# Shaping a nanobody against YmaF

The target is YmaF from Sporomusaceae, possibly a single domain of it: MSEEQERKPGHEDNEGRRGVHVHGYNTLTEVADEHQHVIMGVSAPARLAEGSHIHRVRGRTSFHVDHWHWYDVLSGPAVAMPGGQHIHYFAGETSFDDNHTHDYSGVLGLSPDVMDDDCDDDKYYMMKPKYPKRD

The starting nanobody, numbered sequentially along its chain, is: QVQLVESGGGLVQPGGSLRLSCAASGSFSRIYVAGWYRQAPGEQRESVASMLSNGQTFYADSVKGRFTISRDNAKNTVALQMNSLKPEDTAVYYCHALVALGRRTGNYWGQGTQVTVSS

Here is the predicted structure of the unmutated complex.
Amino acid sequence: MSEEQERKPGHEDNEGRRGVHVHGYNTLTEVADEHQHVIMGVSAPARLAEGSHIHRVRGRTSFHVDHWHWYDVLSGPAVAMPGGQHIHYFAGETSFDDNHTHDYSGVLGLSPDVMDDDCDDDKYYMMKPKYPKRD
Amino acid sequence: QVQLVESGGGLVQPGGSLRLSCAASGSFSRIYVAGWYRQAPGEQRESVASMLSNGQTFYADSVKGRFTISRDNAKNTVALQMNSLKPEDTAVYYCHALVALGRRTGNYWGQGTQVTVSS
Repeated sequence: MSEEQERKPGHEDNEGRRGVHVHGYNTLTEVADEHQHVIMGVSAPARLAEGSHIHRVRGRTSFHVDHWHWYDVLSGPAVAMPGGQHIHYFAGETSFDDNHTHDYSGVLGLSPDVMDDDCDDDKYYMMKPKYPKRD
Repeated sequence: QVQLVESGGGLVQPGGSLRLSCAASGSFSRIYVAGWYRQAPGEQRESVASMLSNGQTFYADSVKGRFTISRDNAKNTVALQMNSLKPEDTAVYYCHALVALGRRTGNYWGQGTQVTVSS
């Protein structure tokens, strides 16, 4: 039964069902070796940590000056924004490639706050009482 | 490794002020983001204010205009000036930092300091 988790739809999420949202990002590295790279993409889904949630931010930079770098960090916790949305900060140092690294920092863009309560769609709950949460 | 220690909490009347301070110590190369979060009993921890290394700040709507975050890079401290306090601001306040540790980045939290606003 536990061995079948990967084959079942809706059970591929190891962090439980509260953290399915993602964030887009787009930033430039700091200058190193007289150039920059773009860091852009979509974060991993949320995972519960640090009294809030965080996201993994990993990928390759843009290709520039005949190379790219890898980046792989965990974001900071959620920062609340107007309209029931939030952001995260991320920062780090790229992999060492072509005899250098770049420092980088950025913001994971807006995403709605409601993801933590919705293992099911809210419209599916309109016909049922909500389950009490454990205190 | 890295340790954050808050101070400055306490009991204050509505309309009063407090200044929280957070000192970072240990082995680290850079603080990317520092900020304050708060948690009331039975509630989730919520963001209050954050400051990026470039000086840009963000505030929760509930504290804008009343709270001010600042940094002293020479002392590796971050402070939260809290004015016009309301009973709703009662919570444990935690300092947070996103920190460089060589090639790695980590999230660090203080142990928390209690702020109580009571008439």

All structures and binding outcomes here come from computed models of the complex and their scores, not from measurement.

## 1. T105P

The binder's T105, in CDR3, hydrogen-bonds to the backbone of target A91. With proline there, the nanobody is predicted to bind much more weakly. It docks differently, with P105 against target Y89. Proline has no hydroxyl or backbone NH to donate a hydrogen bond, and it restricts the loop; either could explain the loss.

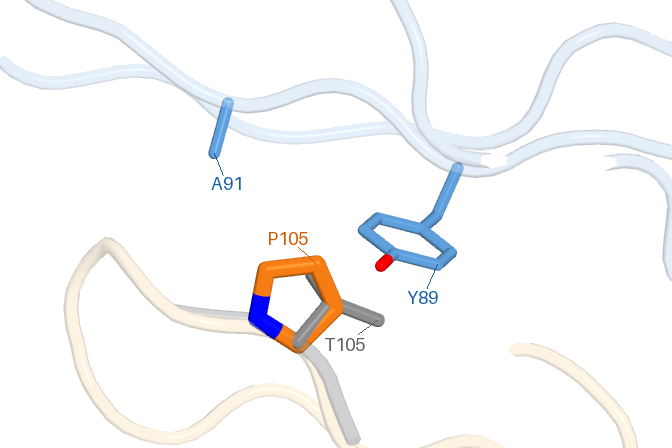
T105P near target Y89 and A91, with the old binder overlaid on the new pose; the old side chain is gray, the new one orange and target residues blue. Dashes in these pictures mark polar contacts in a single prediction; the description keeps to bonds found in a majority of the models.

## 2. Y32E

Y32 in CDR1 lies against target A91 and G92. Predicted affinity falls steeply with glutamate. In a different pose, E32 touches target Y89 and V107 and hydrogen-bonds to S105. A flexible, charged chain is probably a poor substitute for a flat ring over such small residues.

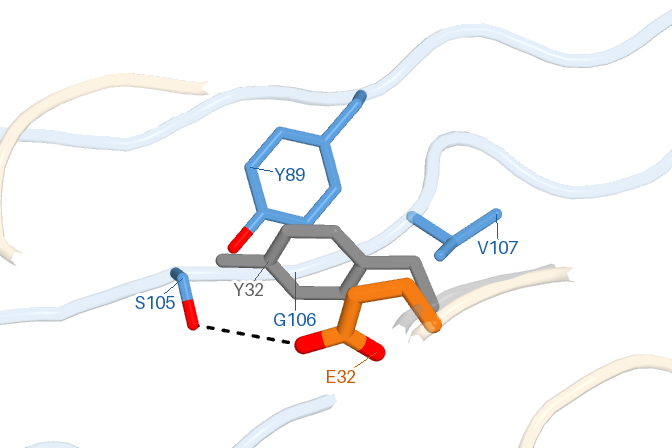
Y32E with target Y89, S105, G106 and V107, the old binder overlaid on the new pose.

## 3. S50P

S50 in CDR2 only grazes target V79 and Y89. Proline is predicted to impair binding. The nanobody settles elsewhere, with P50 meeting target M81 and P82. Since serine made so little contact, the cost may come from constraining the binder's backbone.

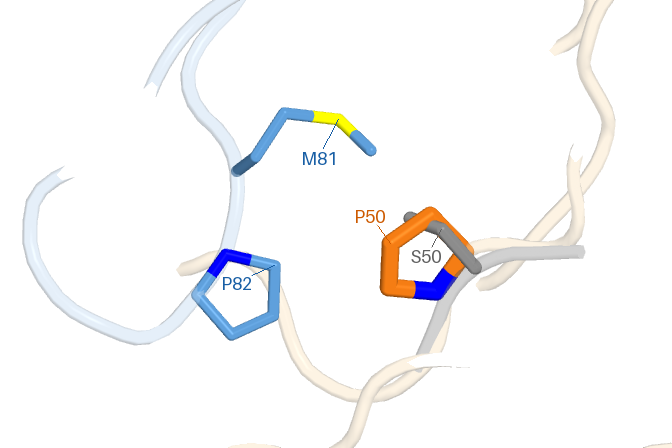
S50P beside target M81 and P82, the old binder overlaid on the new pose.

## 4. N107Q

N107 in CDR3 forms a hydrogen bond with the backbone of target S75. The glutamine variant is far inferior by the score. The pose changes, and Q107 merely brushes target V79. The amide group is the same, so the extra methylene probably spoils its placement.

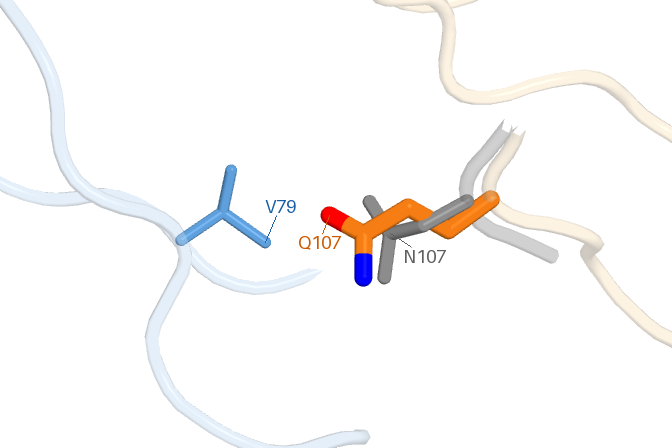
N107Q near target V79, the old binder overlaid on the new pose.

## 5. V33T

V33 in CDR1 rests on target Y89. With threonine, the nanobody is predicted to bind more tightly, and this variant becomes the template for further mutations. T33 keeps the Y89 contact, while binder L98 gains target G76 and binder R103 gains target E93. Threonine has valine's shape with a hydroxyl replacing a methyl, and this may let CDR3 settle more closely.

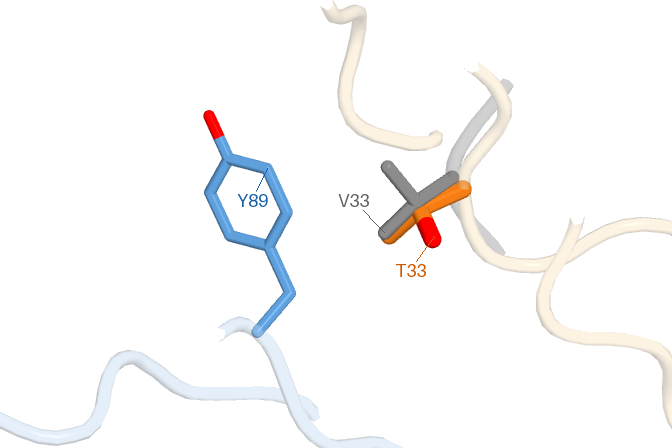
V33T beside target Y89.

## 6. L98I

L98 in CDR3 nestles against target G76, Y89 and F90. Isoleucine is predicted to impair binding severely. The pose shifts, leaving I98 against target V79 and Y89, and binder T105 and N107 lose their hydrogen bonds to the target backbone. Moving the branch nearer the main chain probably upsets a close fit that positions the loop.

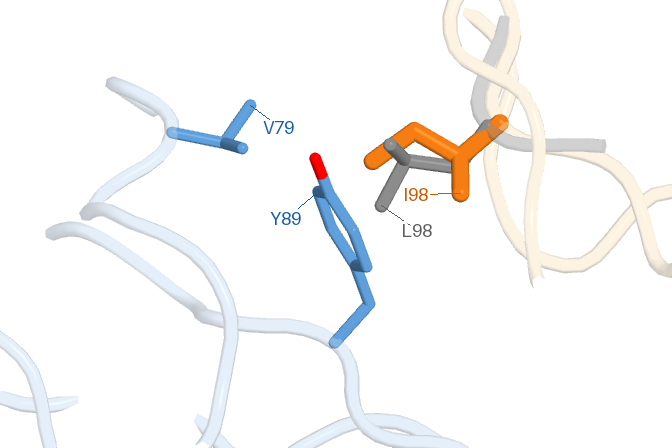
L98I with target V79 and Y89, the old binder overlaid on the new pose.

## 7. R103I

R103 in CDR3 contacts target E93 and F96 and forms a salt bridge with E93. Predicted affinity falls sharply with isoleucine. I103 still touches E93 and hydrogen-bonds to it through its own backbone, but the salt bridge and F96 contact disappear. Arginine's charge and reach both seem useful in this template.

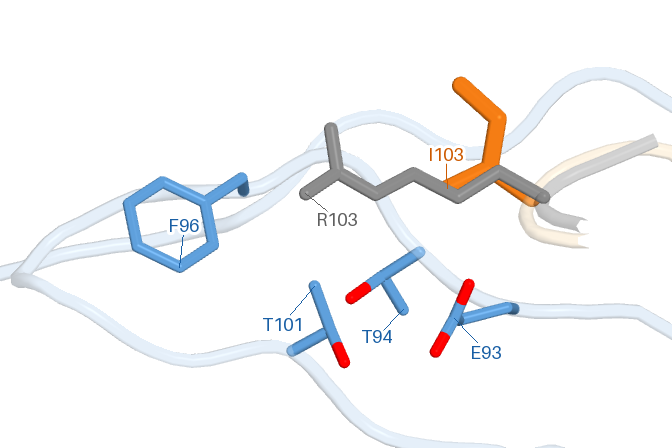
R103I with target E93, T94, F96 and T101.

## 8. R30Y+Y32S

In CDR1, R30 forms salt bridges with target E30 and D103, and Y32 covers target A91 and G92. The double mutant is inferior by the score. Y30 hardly reaches D103, and S32 only skims target A91 and S105. Binder R45 gains a backbone hydrogen bond with target G51, but binder S50 and T105 lose contacts. Removing the charge or the ring could be responsible; the trial cannot separate them.

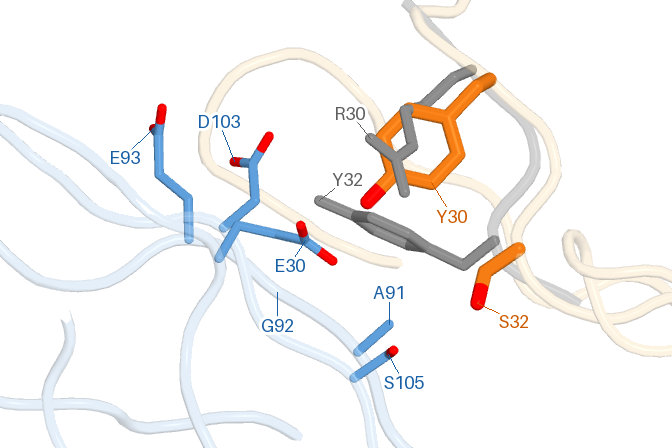
R30Y+Y32S with target E30, A91, G92, E93, D103 and S105.

## 9. F58Y

F58 in CDR2 leans on target M81 and Y89. The tyrosine variant is predicted to bind far more weakly. It adopts another pose, with Y58 against target P82 and L110. The original site may lack room for a hydroxyl on the tip of the ring.

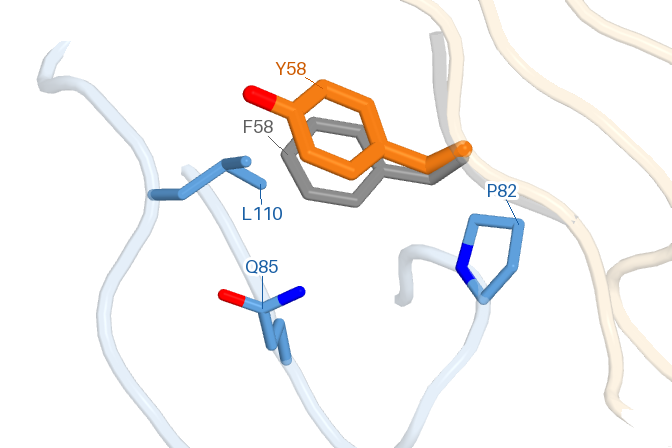
F58Y with target P82, Q85 and L110, the old binder overlaid on the new pose.

## 10. F58S+L101P

Binder F58 touches target M81 and Y89, whereas L101 in CDR3 has no consistent partner. Together these mutations are predicted to improve binding, and both enter the template. The pose shifts: S58 lightly touches target V79, A80 and M81, and P101 meets target D103. Binder Y32 exchanges target G92 for F90 and S105, binder R45 gains a backbone hydrogen bond with target G51, and binder R30 loses its D103 salt bridge. Less bulk at 58 or a stiffer CDR3 might help, but neither mutation is tested alone.

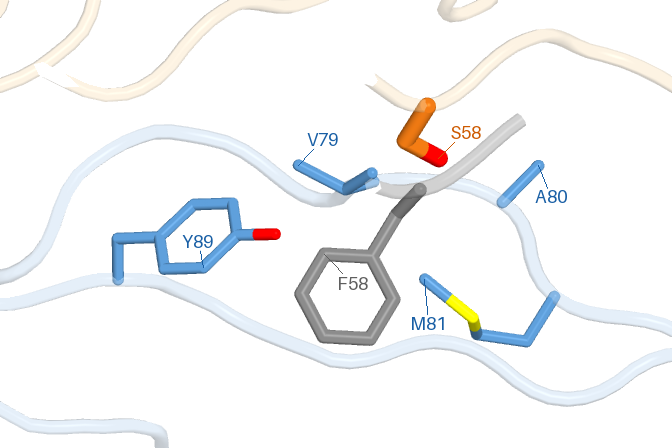
F58S with target V79, A80, M81 and Y89.

## 11. T105N

Binder T105 now makes only glancing contact with target V73 and A91. Predicted affinity rises with asparagine, which joins the template. N105 lies against target L74, binder R104 gains target D72, and binder L98 regains target G76. These gains appear to outweigh R104's approach to the like-charged target R56 and binder Y32's loss of F90. A short, polar side chain may help CDR3 align with this target strand.

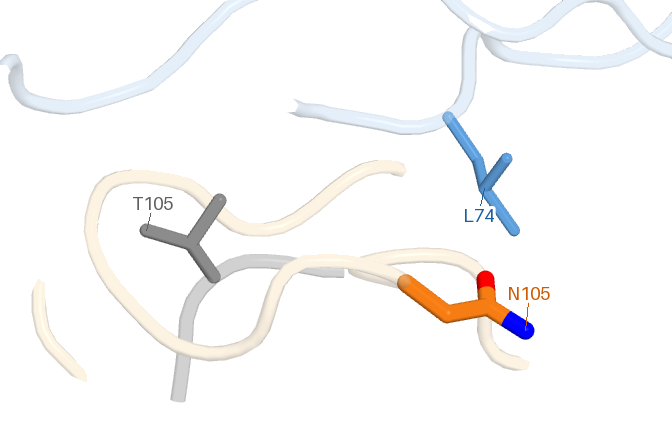
T105N beside target L74, the old binder overlaid on the new pose.

## 12. T33I

Binder T33 sits against target Y89. Isoleucine makes the design far inferior by the score. I33 retains that contact, and binder W109 gains a hydrogen bond to target E50, but binder R45 no longer packs against E50 and L98 leaves target G76. Threonine has now outscored both valine and isoleucine, suggesting that a compact, polar residue best lets the surrounding interface close.

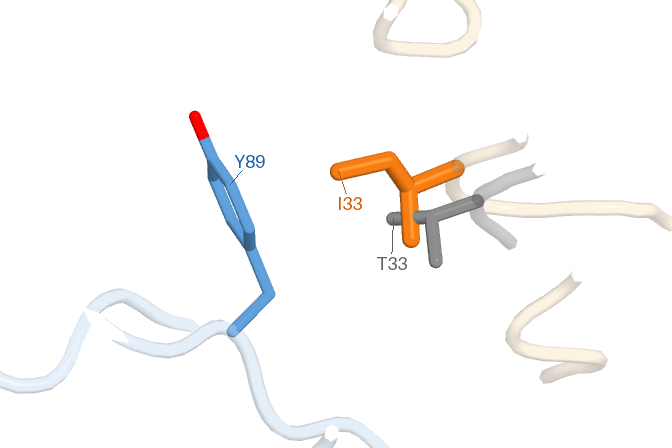
T33I beside target Y89.

## 13. R104H

R104 in CDR3 touches target D72 and V73, forms a salt bridge with D72 and shares a backbone hydrogen bond with L74, though it lies near target R56. With histidine, the nanobody is predicted to bind more weakly. H104 has no stable partner, and binder L98, P101 and N105 each lose a contact. Shorter and mostly neutral, histidine probably cannot anchor the loop to D72.

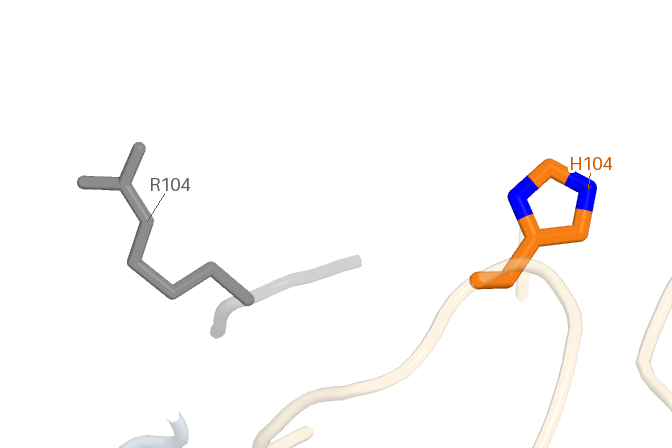
R104H, the old binder overlaid on the new pose, with no target residue close enough to draw.

## 14. N105M

Binder N105 rests against target L74. Methionine is predicted to impair binding greatly. No reliable pose emerges, so the contacts offer no explanation. The poor scores of methionine and proline are consistent with a preference for short, polar residues such as threonine and asparagine.

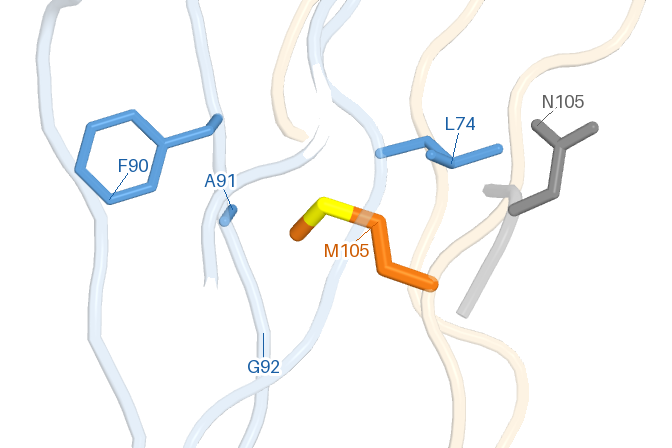
N105M with target L74, F90, A91 and G92, the variant overlaid on the earlier design's pose.

## 15. Y32F

Binder Y32 now contacts target Y89, A91 and S105. Predicted affinity is essentially unchanged with phenylalanine, and the template keeps tyrosine. F32 retains A91 and S105, while binder P101 picks up target G92. The ring appears to matter more than its hydroxyl.

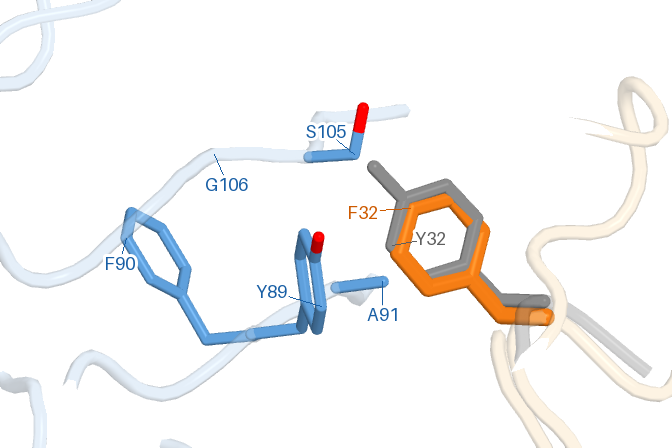
Y32F with target Y89, F90, A91, S105 and G106.

## 16. R30K

Binder R30 no longer has a lasting contact with the target. The lysine variant is inferior by the score. K30 also lacks a partner, while binder L98 loses target G76 and binder P101 loses target E93. Charge is preserved, and the local contacts do not explain the decline.

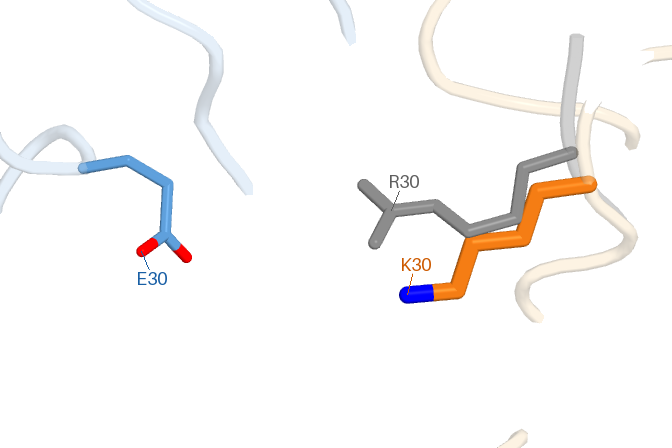
R30K near target E30.

## What YmaF favors in a binder

The best design comes from trial 11. It carries V33T+F58S+L101P+T105N, has a confidently modelled interface and is predicted to bind much more tightly than the starting nanobody.

Its sequence is: QVQLVESGGGLVQPGGSLRLSCAASGSFSRIYTAGWYRQAPGEQRESVASMLSNGQTSYADSVKGRFTISRDNAKNTVALQMNSLKPEDTAVYYCHALVAPGRRNGNYWGQGTQVTVSS

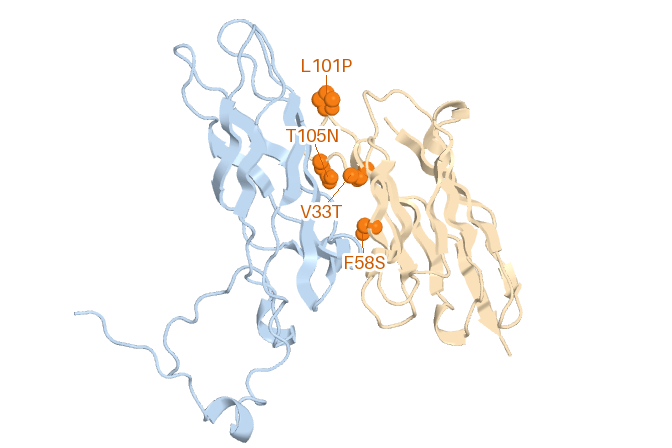
The final complex, with the target pale blue, the binder pale orange and side chains that differ from the start as orange spheres.

The predictions favor close shape matching around target Y89, F90 and A91. The binder needs an aromatic ring at 32, a compact, polar threonine at 33 and leucine at 98, with L52 and A100 adding contacts. Serine at 58 and proline at 101 are favored as a pair.

Along target D72 to S75, the models favor arginine at binder 104 for the salt bridge and short asparagines at 105 and 107. Target P77 is surrounded by binder Y37, H96 and W109, while binder Y37, R45 and S47 hydrogen-bond to the target backbone. These five residues persist in the interface but were never mutated, so their preferences are untested.

The predictions argue against proline at binder 50 or 105, glutamate at 32, longer side chains at 105 or 107, and replacing the arginines at 30, 103 or 104 with the residues tried. Even conservative mutations call for caution: L98I, F58Y and N107Q each move the modelled pose and greatly lower predicted affinity.